Mutations in a nanobody directed at a Phycisphaerales rhodanese domain-containing protein

The nanobody covered a patch of short helical stretches and adjoining loops on the target, a rhodanese domain-containing protein from Phycisphaerales. This surface mixed hydrophobic side chains with polar and charged ones. All structures and binding effects were computed rather than measured.

Target sequence: MNDRPALTDQGLPERYFLKEEWELTPRNVKAMLDAGEDFVLIDCRMEQEYQLVHIAGSTLHILQKIGDDLPDLVDDYADKKVVCYCHHGARSMQMTAILRDAGVPDTWAMAGGIDLWAIDIEPGMVRY

Starting nanobody sequence: EVQLVESGGGLVQAGGSLRLSCVASGINANLKAMAWYRQPPGNERDWVATIFGGITFYADSVKGRFTVSRDNAKNTLYLQMNSLEPEDTATYYCWDLDRLIWGQGTLVTVSS

Predicted starting complex, target first:
């Protein structure tokens, strides 16, 4: 059973320390989607997690397999804004660092991952 | 800080069984999304099984022979391995998908 923490007016749990140079909030990402902004949303979880539930419009690029995909991702996304998410945020922070280092400088991690998204943005999504 | 420690590996003949354990210790060591990987000698780590939300998934090579489970009261992840084959020889690791931590591994050797 996953709890539903109290959220700040920015949509973050009170004890969550947002890394402003690296992270966007789920509310930021939702606003970008609603506005039709040109960005890439990457789900960096395992395939089985994606099959259970994922954010519509996301593309799966599994963190543990990123070495295989990296040259193509850089070719495709170097000039784009990229937002990565995972379950709670740790994997997407690693993915963000990898992509920035490889030549995709406008890459961000979504704070709190799909779990926070399910709490604040899409109530009713399966949580695990 | 949470640590994962695997145990239960050893030498077993083909057709045999072993049960591996992965114990999580530390403050707030609750298990959520977990996986088993294995590293055959001289090779990269391969995915074996994943468990999250009461749902389990398996690599094709182990379906029907391996079962992942957990005991949340003991913060312990298990891998029951039946009908072992020589190609199952590997160091087995548990992996916490949310904390990004690996255990130290436990060696399984399956002799023909």
């Amino acid at each position: 059973m996953n709890d539903r923490p109290a959220l700040t007016d920015q949509g973050l749990p009170e004890r969550y320390f947002l890394k402003e140079e690296w992270e966007l909030t789920p509310r930021n990402v939702k606003a970008m989607l609603d506005a039709g902004e040109d960005f890439v949303l990457i789900d960096c979880r395992m395939e089985q997690e994606y099959q259970l539930v994922h954010i519509a419009g996301s593309t799966l690029h599994i963190l543990q397999k990123i070495g295989d995909d990296l040259p193509d991702l850089v070719d495709d996304y170097a000039d784009k804004k990229v937002v990565c998410y995972c379950h709670h945020g740790a994997r997407s922070m690693q993915m963000t660092a990898i992509l920035r280092d490889a030549g995709v400088p406008d890459t961000w991690a979504m704070a709190g991952g799909i779990d926070l998204w399910a709490i604040d943005i899409e109530p009713g999504m399966v949580r695990y | 800080e949470v640590q994962l420690v695997e145990s239960g590996g050893g030498l077993v003949q083909a057709g045999g069984s072993l049960r591996l354990s992965c114990v999580a210790s530390g403050i707030n060591a609750n298990l959520k999304a977990m996986a088993w990987y294995r590293q055959p000698p001289g090779n990269e780590r391969d995915w074996v099984a994943t468990i999250f939300g009461g749902i389990t998934f398996y690599a094709d090579s182990v379906k029907g022979r391996f079962t992942v489970s957990r005991d949340n009261a003991k913060n312990t992840l298990y891998l029951q391995m039946n009908s072992l084959e020589p190609e199952d020889t590997a160091t087995y690791y548990c992996w916490d998908l949310d904390r990004l931590i690996w255990g130290q591994g436990t060696l399984v050797t399956v002799s023909s």

Residues were numbered sequentially along each chain, without an antibody numbering scheme. Each mutant was built on and compared with the best design up to that point, called the template.

L97D was predicted to be strongly affinity-reducing. Binder Leu97, in CDR3, had rested against target Met46 and Arg91 and formed a backbone hydrogen bond to Arg91, whereas the mutant could not be placed reliably on the target. A short, charged side chain was probably a poor substitute for leucine beside methionine, despite the nearby arginine.

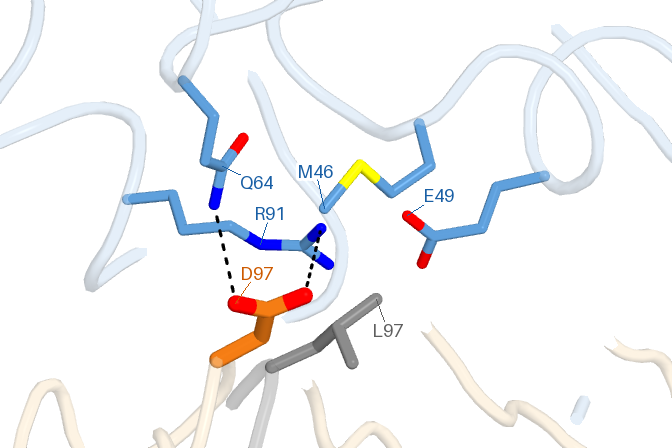
L97D with target Met46, Glu49, Gln64 and Arg91, showing the old side chain in gray, the new one in orange and target residues in blue. The close-ups each come from a single predicted structure, whose polar contacts are dashed; the description keeps to bonds found in a majority of the models.

With F57S, the modelled association with the target improved. Binder Phe57, in CDR2, had contacted target Gln48, and serine did the same. The contacts therefore did not explain the gain, although they suggested that a ring was dispensable here. This mutant became the template.

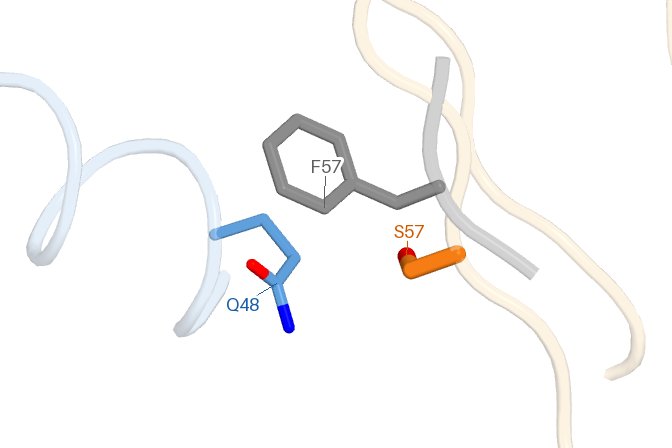
F57S beside target Gln48.

L100W greatly weakened predicted binding. Binder Leu100, in CDR3, had nestled against Ala90, Arg91 and Gln94 on a target helix. Tryptophan gave no dependable binding mode, perhaps because its rigid double ring could not fit where the leucine had lain.

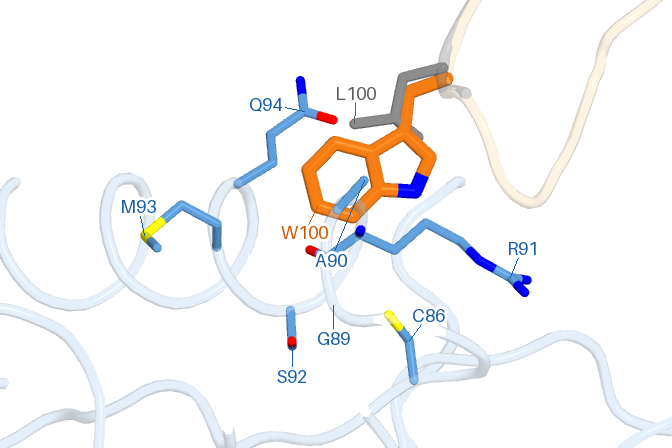
L100W, superimposed on the template's pose, with target Ala90, Arg91, Gln94 and neighbouring residues.

In terms of computed binding, A33G was a large step backward from the template. Binder Ala33, in CDR1, had only grazed target Glu49 and Tyr128, yet the glycine mutant lacked a well-defined complex. Such light contacts hardly explained the loss, and added backbone flexibility may have contributed.

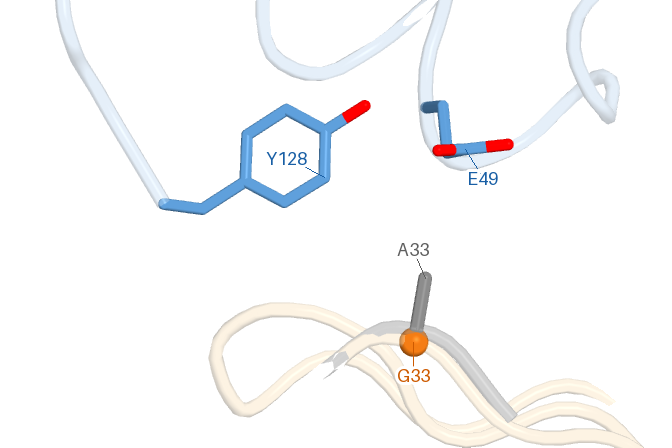
A33G, superimposed on the template's pose, with target Glu49 and Tyr128.

All told, the F52P mutant was expected to bind much more weakly. Binder Phe52, in CDR2, had lain against four target residues, Gln48, Glu49, Leu52 and Tyr128, and no reliable interface emerged with proline. Proline has less reach and constrains the backbone, either of which could have disrupted this site.

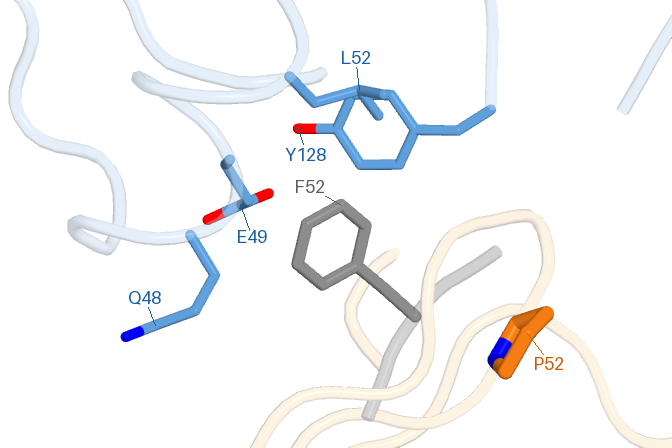
F52P with target Gln48, Glu49, Leu52 and Tyr128.

The prediction for F52E/S57F was a sharp drop in affinity, with no credible bound arrangement. Restoring binder Phe57, next to target Gln48, made this the starting design with F52E alone, which implicated the glutamate. It probably suffered from replacing a nonpolar contact with a negative charge close to target Glu49.

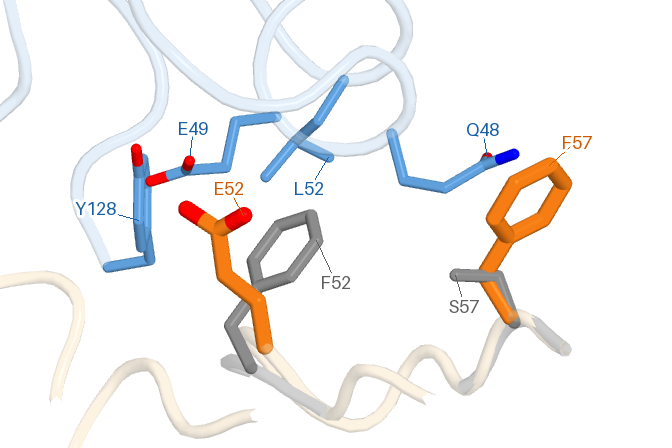
F52E/S57F, superimposed on the template's pose, with target Gln48, Glu49, Leu52 and Tyr128.

With D98V, the modelled association deteriorated severely. Binder Asp98, in CDR3, had formed a salt bridge with target Arg91 and a hydrogen bond to His87, while touching His87 and His88. A valine side chain can supply neither polar interaction, a likely reason why the mutant's position on the target became uncertain.

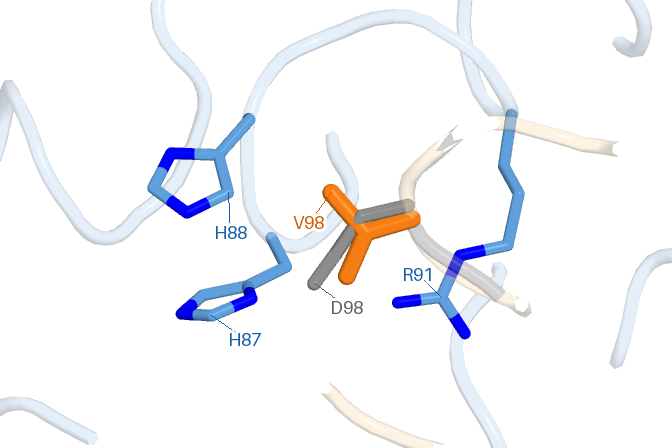
D98V, superimposed on the template's pose, with target His87, His88 and Arg91.

L100H weakened predicted binding by a wide margin. The contacts of binder Leu100 with target Ala90, Arg91 and Gln94 gave way to a poorly defined complex. Histidine is smaller than tryptophan, so a flat, polar ring may have been unsuitable even without great bulk.

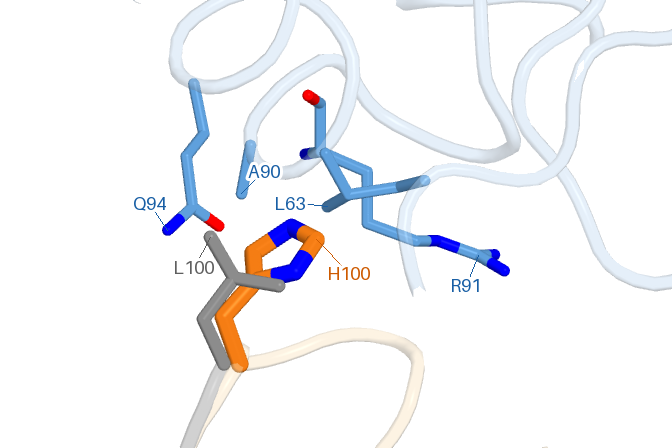
L100H, superimposed on the template's pose, with target Leu63, Ala90, Arg91 and Gln94.

For computed binding, L100Y was a major setback relative to the template. Tyrosine yielded no trustworthy placement where binder Leu100 had met target Ala90, Arg91 and Gln94. Three different rings had now fared alike, suggesting that this helical surface preferred an aliphatic side chain.

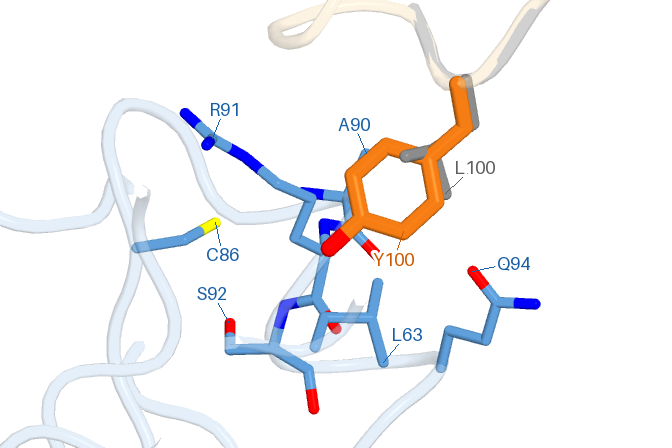
L100Y, superimposed on the template's pose, with target Leu63, Cys86, Ala90, Arg91, Ser92 and Gln94.

Overall, the A33T/F52D mutant was expected to bind far more weakly, and no reliable complex was obtained. Binder Ala33 and Phe52 had both faced target Glu49 and Tyr128. Aspartate may have been repelled by Glu49, and the branched threonine may have crowded the site, but the two effects could not be separated.

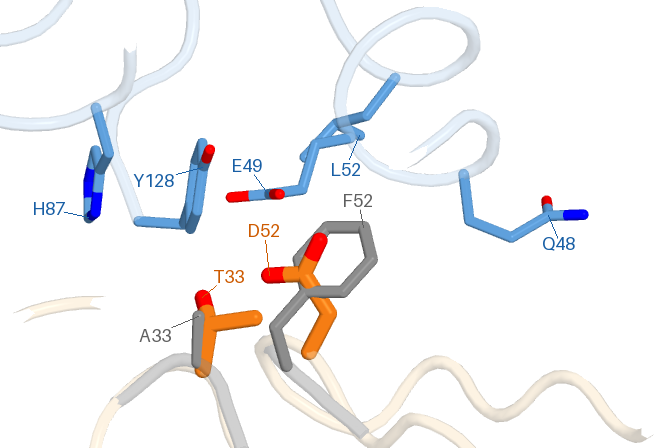
A33T/F52D, superimposed on the template's pose, with target Gln48, Glu49, Leu52, His87 and Tyr128.

F52W was predicted to lower affinity steeply. Although tryptophan preserved the aromatic character of binder Phe52, the mutant found no convincing fit. The space bounded by target Gln48, Glu49, Leu52 and Tyr128 was possibly too small for it.

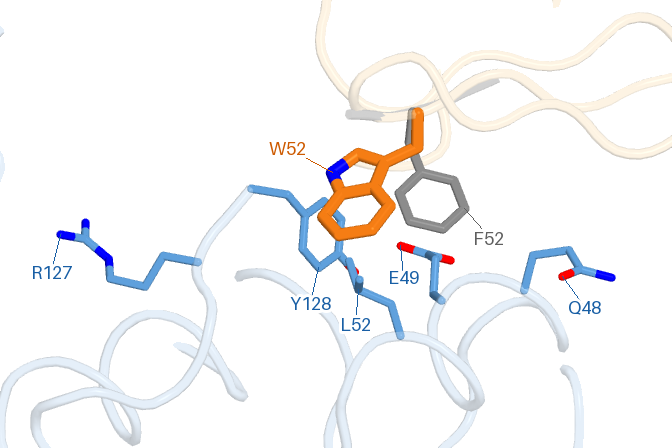
F52W, superimposed on the template's pose, with target Gln48, Glu49, Leu52, Arg127 and Tyr128.

With F52L, the modelled association improved. The new leucine kept the contacts with target Glu49, Leu52 and Tyr128 but lost that with Gln48. Elsewhere, binder Ala33 settled against target Tyr128, while framework residues Tyr37 and Trp47 gained contacts with target Met46 and Gln48, respectively. A compact hydrophobic side chain that still had sufficient reach apparently let the surfaces sit closer. This mutant became the template.

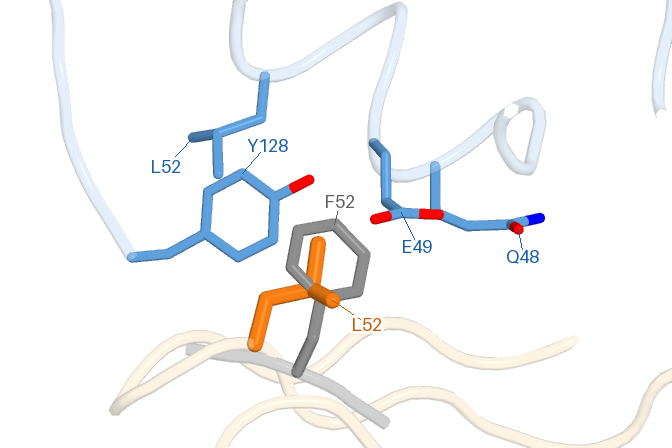
F52L with target Gln48, Glu49, Leu52 and Tyr128.

S57Y/L100I strengthened predicted binding. Binder Ser57 had by now only brushed target Gln48, whereas tyrosine lay firmly against it, and Ile100 retained leucine's contacts with target Ala90, Arg91 and Gln94. Target Gln48 also gained a hydrogen bond from binder Thr50 and a contact with binder Leu52. Neither mutation was tested alone, so neither could be credited individually, and the earlier gain from F57S argued against a simple preference for rings at position 57. Both were carried into the template.

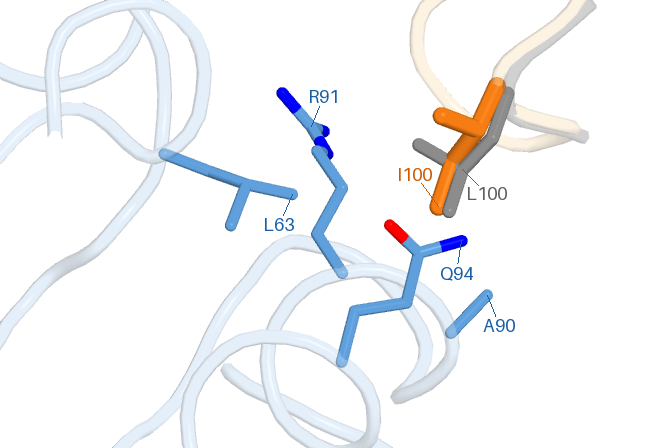
The L100I mutation with target Leu63, Ala90, Arg91 and Gln94.

In terms of computed binding, I55Y was an improvement over the template. Binder Ile55, in CDR2, had been in only marginal contact with target Leu52, while tyrosine engaged both that residue and target Val126. The longer side chain probably covered enough hydrophobic surface to outweigh a lost contact between binder Ala35 and target Met46. The mutation was retained.

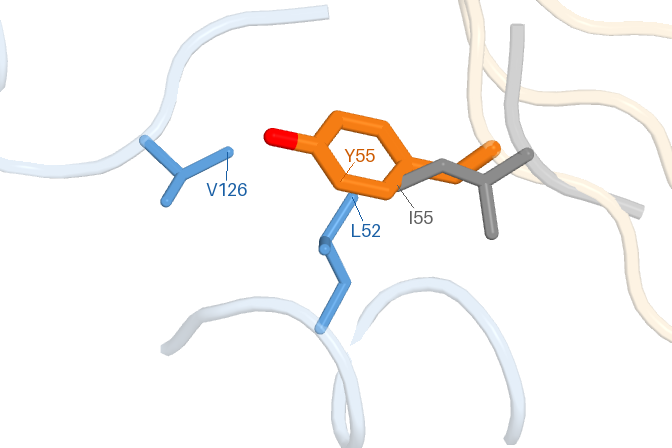
I55Y with target Leu52 and Val126.

On balance, the K32D mutant was expected to bind more weakly. Binder Lys32, in CDR1, had lightly touched target Tyr128, whereas aspartate made no persistent contact, and the hydrogen bond from binder Thr50 to target Gln48 disappeared. Shortening the side chain and reversing its charge may have shifted the neighbouring interface. The template was unchanged.

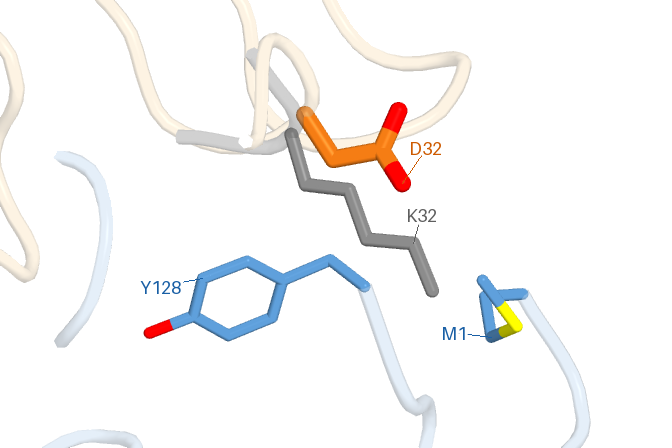
K32D with target Met1 and Tyr128.

Y55I/D98S was predicted to reduce affinity greatly and left the bound arrangement unresolved. It removed binder Tyr55, which had covered target Leu52 and Val126, and binder Asp98, which had bonded to target His87 and Arg91. Because the mutant differed from the earlier S57Y/L100I template only by D98S, the serine was the likely main cause. As with valine, the salt bridge could not form, and its value apparently exceeded any relief from removing a negative charge near target Glu49.

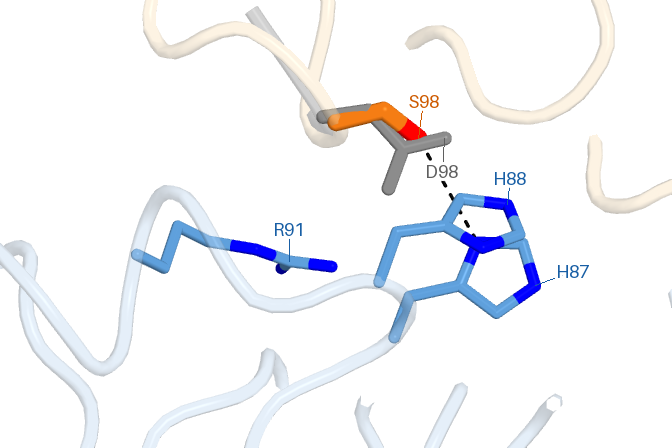
The D98S mutation with target His87, His88 and Arg91.

The best design overall carried F52L/I55Y/F57Y/L100I relative to the start. It was predicted to bind far better than the starting nanobody, through a confidently modelled interface.

Final nanobody sequence: EVQLVESGGGLVQAGGSLRLSCVASGINANLKAMAWYRQPPGNERDWVATILGGYTYYADSVKGRFTVSRDNAKNTLYLQMNSLEPEDTATYYCWDLDRIIWGQGTLVTVSS

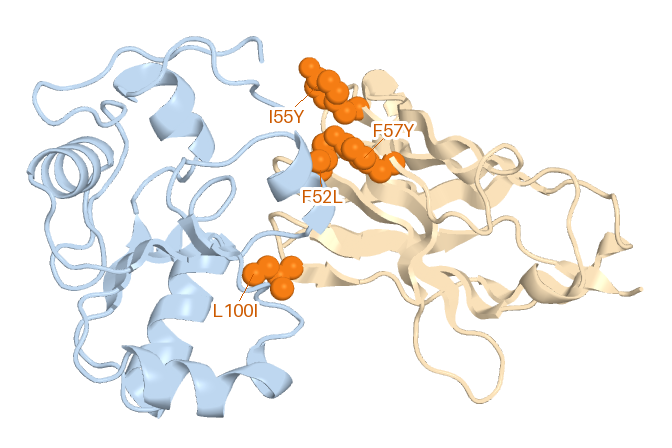
The final complex, with the target in pale blue, the binder in pale orange and side chains that differ from the start as orange spheres.

Taken together, the predictions favored a CDR3 with one acidic anchor between aliphatic residues. Binder Asp98 paired with target Arg91 and His87, Leu97 lay against target Met46 and Glu49 with a backbone hydrogen bond to Arg91, and isoleucine or leucine at position 100 met target Ala90, Arg91 and Gln94. In CDR2, they favored a medium-sized hydrophobic residue at position 52, best of all leucine, and a tyrosine at 55 reaching target Leu52 and Val126. Position 57 was more permissive, and in the best design its tyrosine joined binder Trp47, Leu52 and the hydrogen-bonding Thr50 around target Gln48. Binder Ala33, Tyr37 and Trp95 completed the interface at target Tyr128, Met46 and Gln64, respectively.

The predictions disfavored rings at binder position 100, proline, tryptophan or acidic residues at 52, aspartate at 32 or 97, glycine at 33, and loss of the carboxylate at 98.